# A nanobody against a HicB family antitoxin

The target was a type II toxin-antitoxin system HicB family antitoxin from Chloroflexota, possibly a single domain of it.

Target sequence: MSDSITLKAETRLVDGVYWSGLSDLGLESSGDSLDMVHEELVHVVRSWIEFQDTAGTLGYSLSVIGFLDVRDETEIHLEFLEDLA

Starting nanobody: QVQLQESGGGLVQPGGSLRLSCAASGSISHIYYMGWYRQVPGKERELVATIDGVGTPFFADSARGRFTISRGNAKNTVYLQMNNLKPEDTAVYYCWSVQFGRAPQETWGQGTQVTVSS

Computed backbone of the complex, before any changes:
């Protein structure tokens, strides 16, 4: 049975531009709409995961932000928090 | 497209110091990593130091304790301070960056020569 972890992104609206990101990892995207900024962040996070996996550093990088015991079969989900107040 | 411009290389005696600088220009959005690799002729390019999107440095064993890495306020400039230089630090030093858009994209500078010799 595979475990999963969820990375939780925060989204904000600043001067008409949406920003979404994972501050613990320093990953961020922007866009003209909520759908666009979320789609862009999915690509950024996938790209980061691919790079860390190829470098053999994915487990370490996730452990630094509190996700222990990440294994090859662990699913990584990106979730967007509704925090636009 | 990102372009990387290095500066600060040169000739220095053992025990001396050098500061390398690198500036990124062009399409610089989503640059996550900046850092330095080095290469001795006939050998593979090797990591020296990196700094990530949140400012966390990483150093190869050969550099740890002697080198420091920092990033400019706009995050498109990286600096490598090299202290207590040794002859084995002689190499071409390449600035390196990674952007995370639809795929990881690495960019390399043209290199700057560092020579440590008496």
């Amino acid at each position: 049975m595979s475990d999963s972890i969820t990375l939780k992104a925060e989204t904000r609206l600043v001067d008409g531009v949406y920003w979404s990101g994972l501050s613990d990892l320093g990953l961020e995207s922007s866009g003209d709409s909520l759908d666009m900024v979320h789609e862009e962040l999915v690509h950024v996070v996938r790209s980061w995961i691919e790079f860390q996996d190829t470098a053999g550093t994915l487990g370490y990088s996730l452990s630094v932000i509190g996700f222990l015991d990440v294994r090859d079969e662990t699913e990584i989900h990106l979730e967007f928090l509704e925090d636009l107040a | 497209q990102v372009q990387l411009q290095e500066s600060g290389g040169g000739l220095v005696q053992p025990g001396g110091s050098l500061r390398l600088s690198c500036a990124a220009s062009g399409s610089i959005s989503h640059i996550y990593y900046m850092g330095w690799y080095r290469q001795v002729p006939g050998k593979e390019r090797e990591l020296v130091a990196t700094i990530d999107g949140v400012g966390t440095p990483f150093f190869a064993d050969s550099a740890r304790g002697r080198f420091t890495i920092s990033r400019g306020n706009a995050k498109n400039t990286v600096y490598l301070q090299m202290n207590n230089l040794k002859p084995e630090d002689t190499a071409v030093y390449y600035c390196w960056s990674v952007q995370f858009g639809r795929a990881p994209q690495e960019t390399w500078g043209q290199g700057t020569q560092v020579t440590v010799s008496s």

Nothing was tested at the bench; all structures and binding effects are computed predictions.

## The CDR2 and CDR3 loops

The first round made p.Val54Leu in the binder's CDR2 (residues are numbered sequentially along each chain), where valine had rested against target Leu25. The swap was expected to help and gave a new running best. Leucine touched target Asp24 and Gly26 as well as Leu25, so its extra reach probably covered more of this stretch while keeping the contact nonpolar.

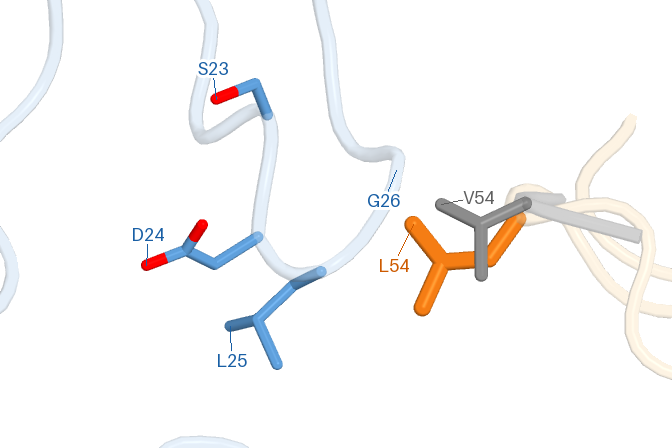
Close-up of p.Val54Leu beside target Asp24, Leu25 and Gly26, with the old side chain gray, the new one orange and target residues blue. Each close-up shows one of several predicted models, with close polar atoms joined by dashes; only those that persist from model to model count as bonds in the text.

Round 2 tried p.Gln99Ala in CDR3, at a glutamine with no lasting target contact. Predicted binding hardly moved, and the running best kept Gln99. Alanine made no consistent contact either, suggesting that this side chain mattered little to the interface.

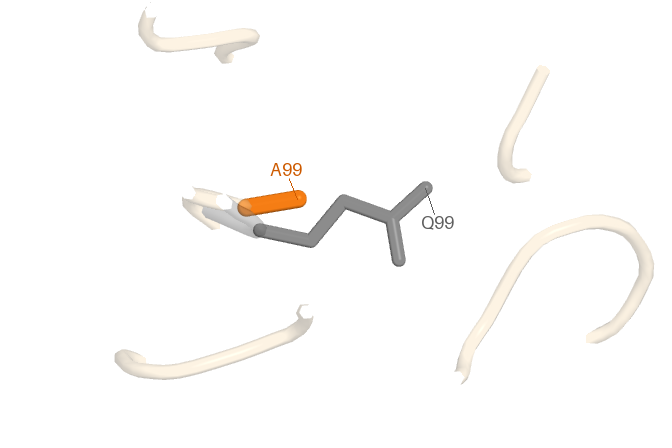
Close-up of p.Gln99Ala, with no target residue near enough to draw.

Next door, p.Phe100Glu replaced a ring that lay against target Val44, Ser47, Trp48 and Phe51. This was expected to hurt badly and was discarded. The variant could not be placed reliably on the target. Glutamate would have brought a charge to a largely nonpolar helix face while removing the ring that covered it, a likely double cost.

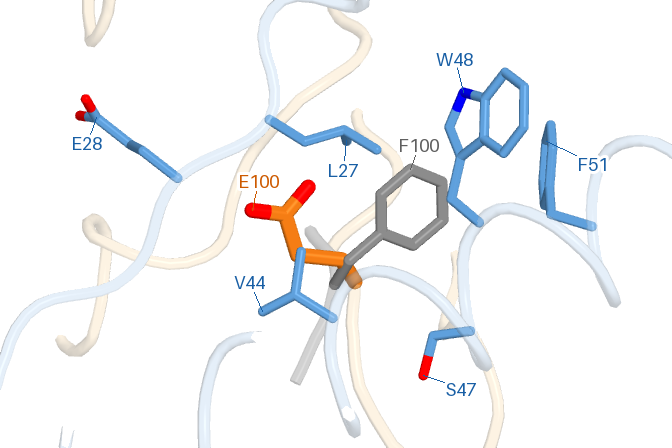
The p.Phe100Glu variant overlaid on the earlier design's pose, with target Val44, Ser47, Trp48 and Phe51.

Further along CDR3, binder Ala103 had hydrogen-bonded through its backbone to target Ser47, and round 4 made p.Ala103Gly. The change was expected to help, so it joined Leu54 in the running best. Glycine kept the same bond, leaving the gain unexplained by contacts. It may have let the loop settle more comfortably, since glycine allows backbone angles that alanine disfavors.

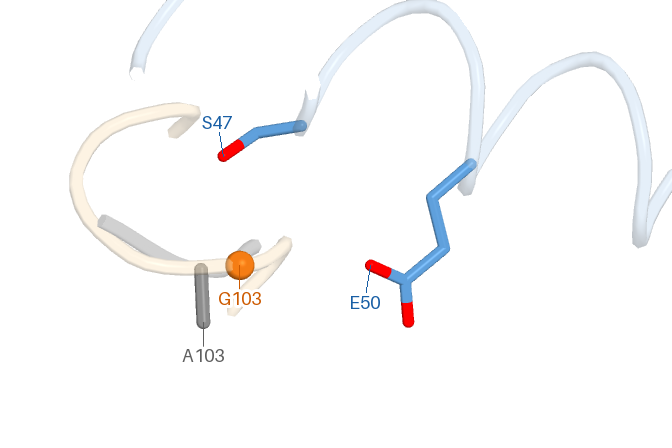
Close-up of p.Ala103Gly with target Ser47 and Glu50.

## Around target Leu25 and Val44

Round 5 returned to CDR2 with p.Leu54Tyr, replacing the leucine that spanned target Asp24, Leu25 and Gly26. The prediction was that it would hurt severely, and leucine stayed. No trustworthy bound arrangement emerged. Although the step from valine to leucine had been favorable, a rigid ring with a polar tip was perhaps too bulky or the wrong shape here.

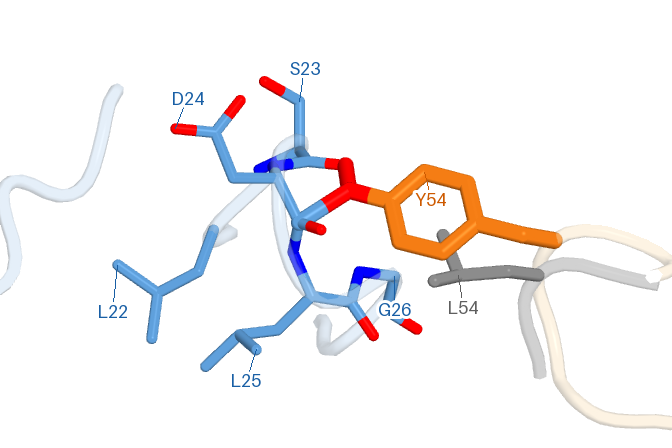
Close-up of p.Leu54Tyr with target Leu22 through Gly26.

In CDR3, p.Gly101Leu added a side chain to a residue whose backbone had hydrogen-bonded to target Ser47. It was expected to make little difference and was not carried forward. Leucine preserved that bond and touched target Glu40, while binder Trp96 gained contact with target Phe51. However, binder Arg102 lost a salt bridge to Glu40, so the gains and the loss may have canceled.

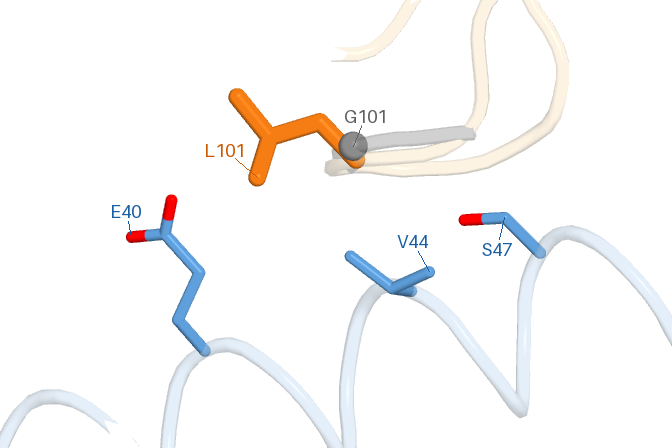
Close-up of p.Gly101Leu with target Glu40, Val44 and Ser47.

The seventh round, p.His30Gly, removed a CDR1 side chain that had leaned on target Val44. This swap was expected to hurt, and the running best retained histidine. Glycine only grazed target Glu28 and no longer reached Val44, so the loss of the ring's packing was the likely cause.

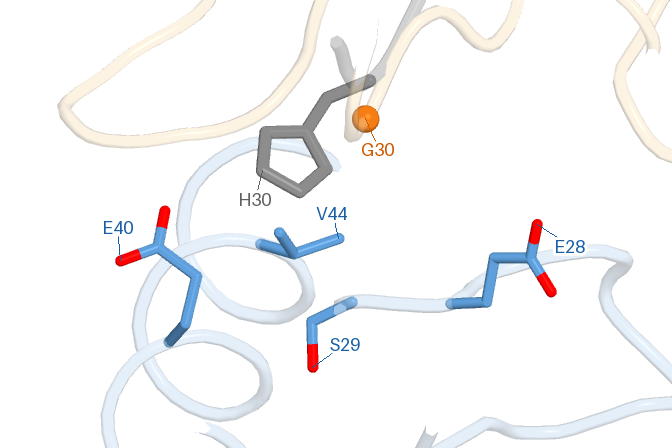
Close-up of p.His30Gly with target Glu28, Glu40 and Val44.

Then came p.Phe100Arg. In the running best, this phenylalanine contacted target Leu27 along with Val44, Ser47, Trp48 and Phe51. Arginine was expected to hurt greatly and was dropped. As with glutamate, the binding geometry became uncertain. Both charges had now fared poorly, suggesting that the patch needed a nonpolar partner.

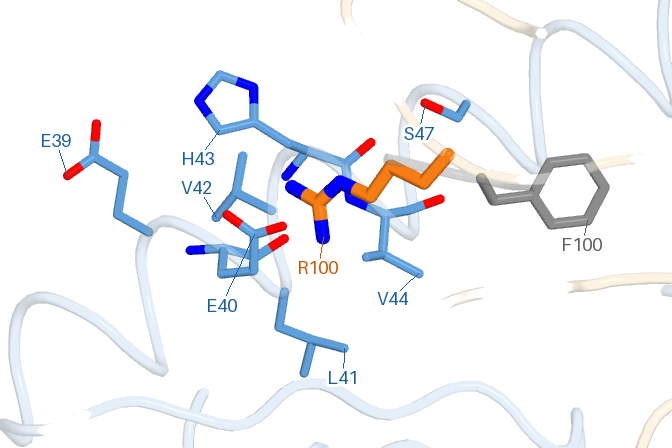
The p.Phe100Arg variant overlaid on the earlier design's pose, with target Glu40, His43, Val44 and Ser47.

## The Phe51–Gln52 and Asp24–Gly26 patches

Binder Tyr33, in CDR1, had packed against target Phe51 and formed a hydrogen bond with target Gln52. Round 9 made p.Tyr33Val, which was expected to hurt substantially and was set aside. Valine still touched Phe51, but the Gln52 bond was gone, and neighboring binder Tyr32 lost contact with target Gly26. A small nonpolar side chain apparently could do only part of tyrosine's job.

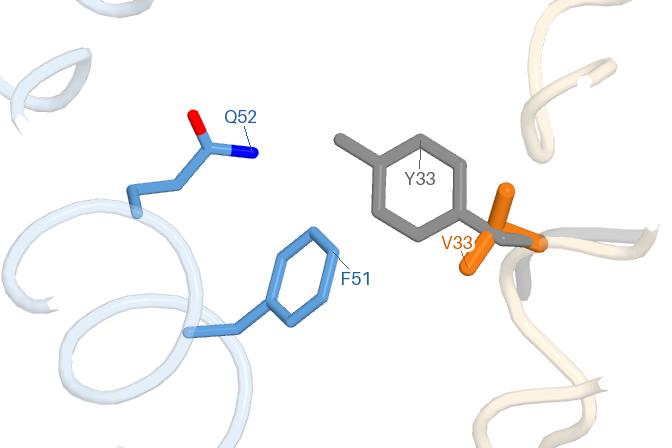
Close-up of p.Tyr33Val with target Phe51 and Gln52.

With p.Tyr33Arg, the same tyrosine and its contacts to Phe51 and Gln52 were exchanged for a long, charged side chain. Heavy harm to binding was expected, so the running best was unchanged. The complex had no dependable predicted arrangement. Arginine can donate hydrogen bonds, but its flexible chain was probably a poor stand-in for a ring holding a polar group in place.

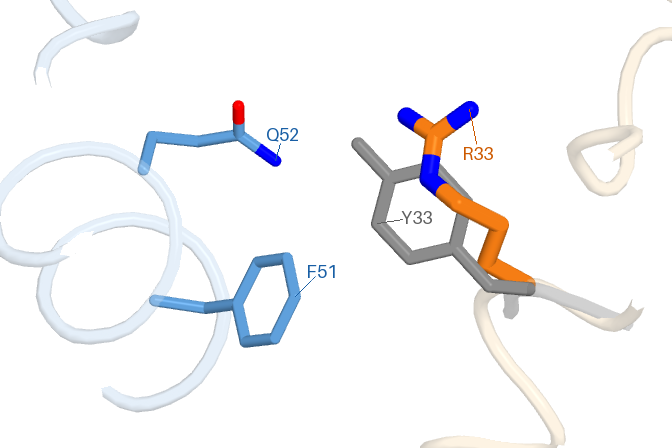
The p.Tyr33Arg variant overlaid on the earlier design's pose, with target Phe51 and Gln52.

Round 11 introduced p.Leu54Asp at the binder leucine lying along target Asp24, Leu25 and Gly26. It was expected to hurt a great deal and was not kept. The variant's position on the target was unresolved. Aspartate resembles leucine in shape, but it would have offered a charge to nonpolar Leu25 and might have been repelled by Asp24.

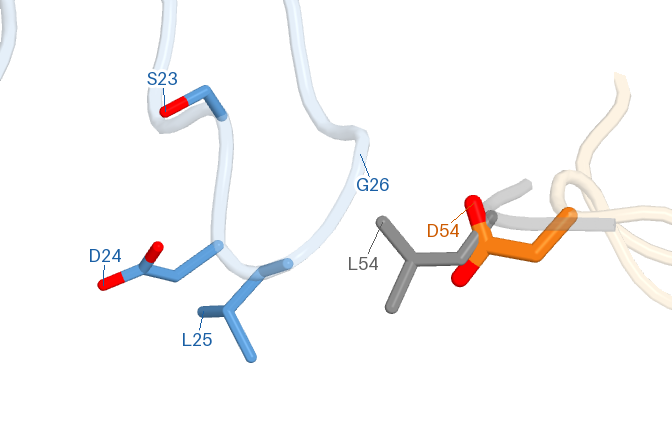
Close-up of p.Leu54Asp with target Ser23 through Gly26.

Back in CDR1, p.Tyr33Leu put a medium-sized aliphatic residue in place of the tyrosine that met target Phe51 and Gln52. This too was expected to hurt markedly, and tyrosine remained. No convincing bound structure was obtained. Leucine has neither an aromatic ring nor a polar tip, so hydrophobicity alone seemed insufficient.

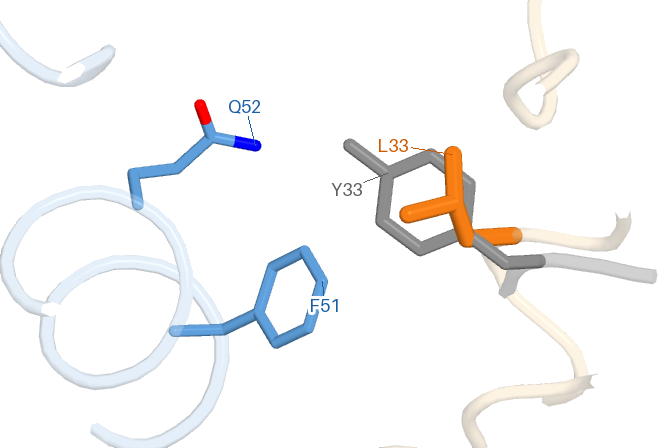
Close-up of p.Tyr33Leu with target Phe51 and Gln52.

Its isomer followed in p.Tyr33Ile, again replacing the binder's link to Phe51 and Gln52. Isoleucine was expected to hurt just as seriously and was also discarded. Its placement was likewise unreliable. Moving the branch closer to the backbone restored neither ring nor hydroxyl, which probably explained the shared outcome of the aliphatic swaps.

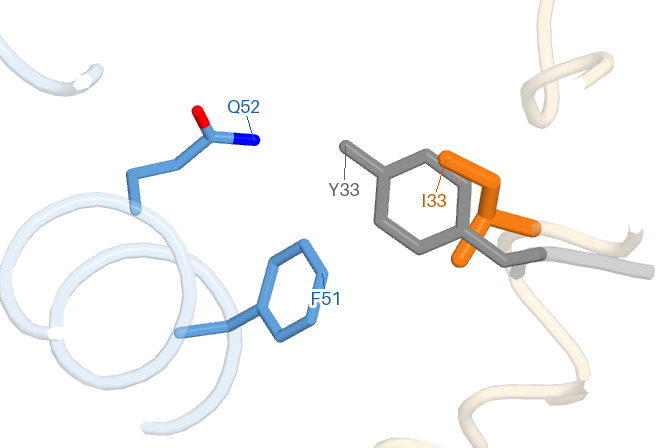
Close-up of p.Tyr33Ile with target Phe51 and Gln52.

## The Ser47–Gln52 helix face and the Gly26–Glu28 strand

Round 14 made p.Pro104Val in CDR3, where proline had sat against target Ser47, Glu50 and Phe51. Valine was expected to help and entered the running best alongside Leu54 and Gly103. It kept the Ser47 and Phe51 contacts but not the one with Glu50, while binder His30 gained contact with target Glu28. Releasing proline's backbone constraint may have let the binder seat itself better, though the contacts did not establish this.

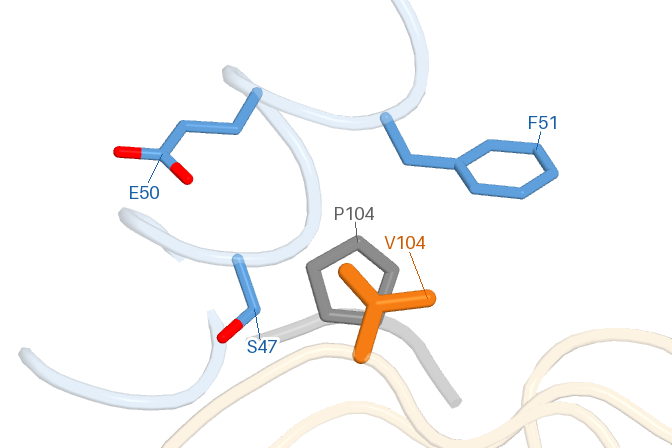
Close-up of p.Pro104Val with target Ser47, Glu50 and Phe51.

The swap p.Tyr33Phe removed only the hydroxyl from the binder residue that touched target Phe51 and bonded to Gln52. It was expected to hurt, though less than the other swaps at this position, and Tyr33 was retained. Phenylalanine preserved the Phe51 packing but lost the hydrogen bond. This suggested that the hydroxyl contributed in its own right, while the larger penalties without a ring pointed to a role for the ring too.

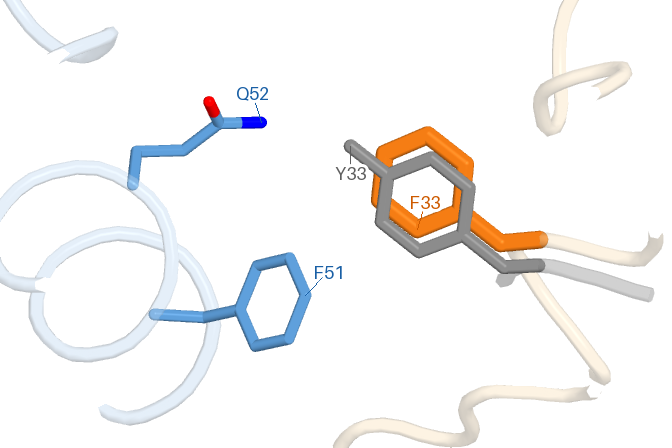
Close-up of p.Tyr33Phe with target Phe51 and Gln52.

In CDR2, p.Gly53Arg replaced a glycine that had only brushed target Gly26. It was expected neither to help nor to hurt appreciably, so the running best kept glycine. Arginine did form a salt bridge with target Glu28. Such a pair often gains little at a protein surface, because both charges give up water and the long side chain loses freedom, and that may have applied here.

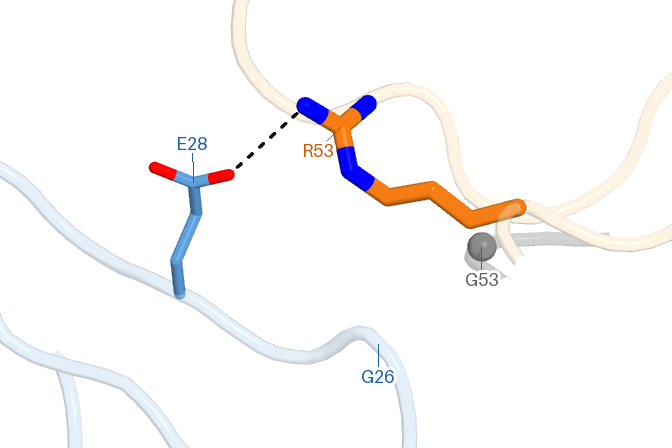
Close-up of p.Gly53Arg with target Gly26 and Glu28.

## The whole interface

The best design overall carried p.Val54Leu, p.Ala103Gly and p.Pro104Val. It was predicted to bind far better than the starting nanobody, with moderate confidence in the modelled interface.

Final nanobody: QVQLQESGGGLVQPGGSLRLSCAASGSISHIYYMGWYRQVPGKERELVATIDGLGTPFFADSARGRFTISRGNAKNTVYLQMNNLKPEDTAVYYCWSVQFGRGVQETWGQGTQVTVSS

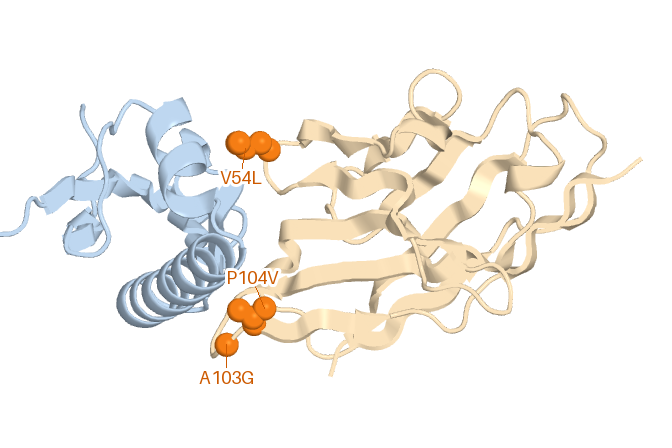
The final complex, with the target pale blue, the binder pale orange and the side chains that differ from the start as orange spheres.

The predictions favored aromatic residues against the target's helix face. Binder Phe100 covered Val44, Ser47, Trp48 and Phe51, while Tyr33 supplied both a ring for Phe51 and a hydroxyl for Gln52. Binder Tyr32 packed against target Gly26, Leu27 and Trp48 and bonded to the Leu25 backbone, although it was never varied. Binder His30 linked target Val44 to the Gly26–Glu28 strand.

Around this core, the predictions favored a medium-sized nonpolar side chain, leucine, at binder position 54 against target Asp24–Gly26. In CDR3 they preferred glycine at 103, whose backbone joined that of Gly101 in bonding to target Ser47, and a compact valine at 104 against Ser47 and Phe51.

The changes to avoid, by these predictions, were either charge at binder position 100, tyrosine or aspartate at 54, loss of the side chain at 30, and loss of the ring or hydroxyl at 33. Extra contacts from positions 53 and 101 brought no expected benefit, so a new contact alone was not enough to favor a swap.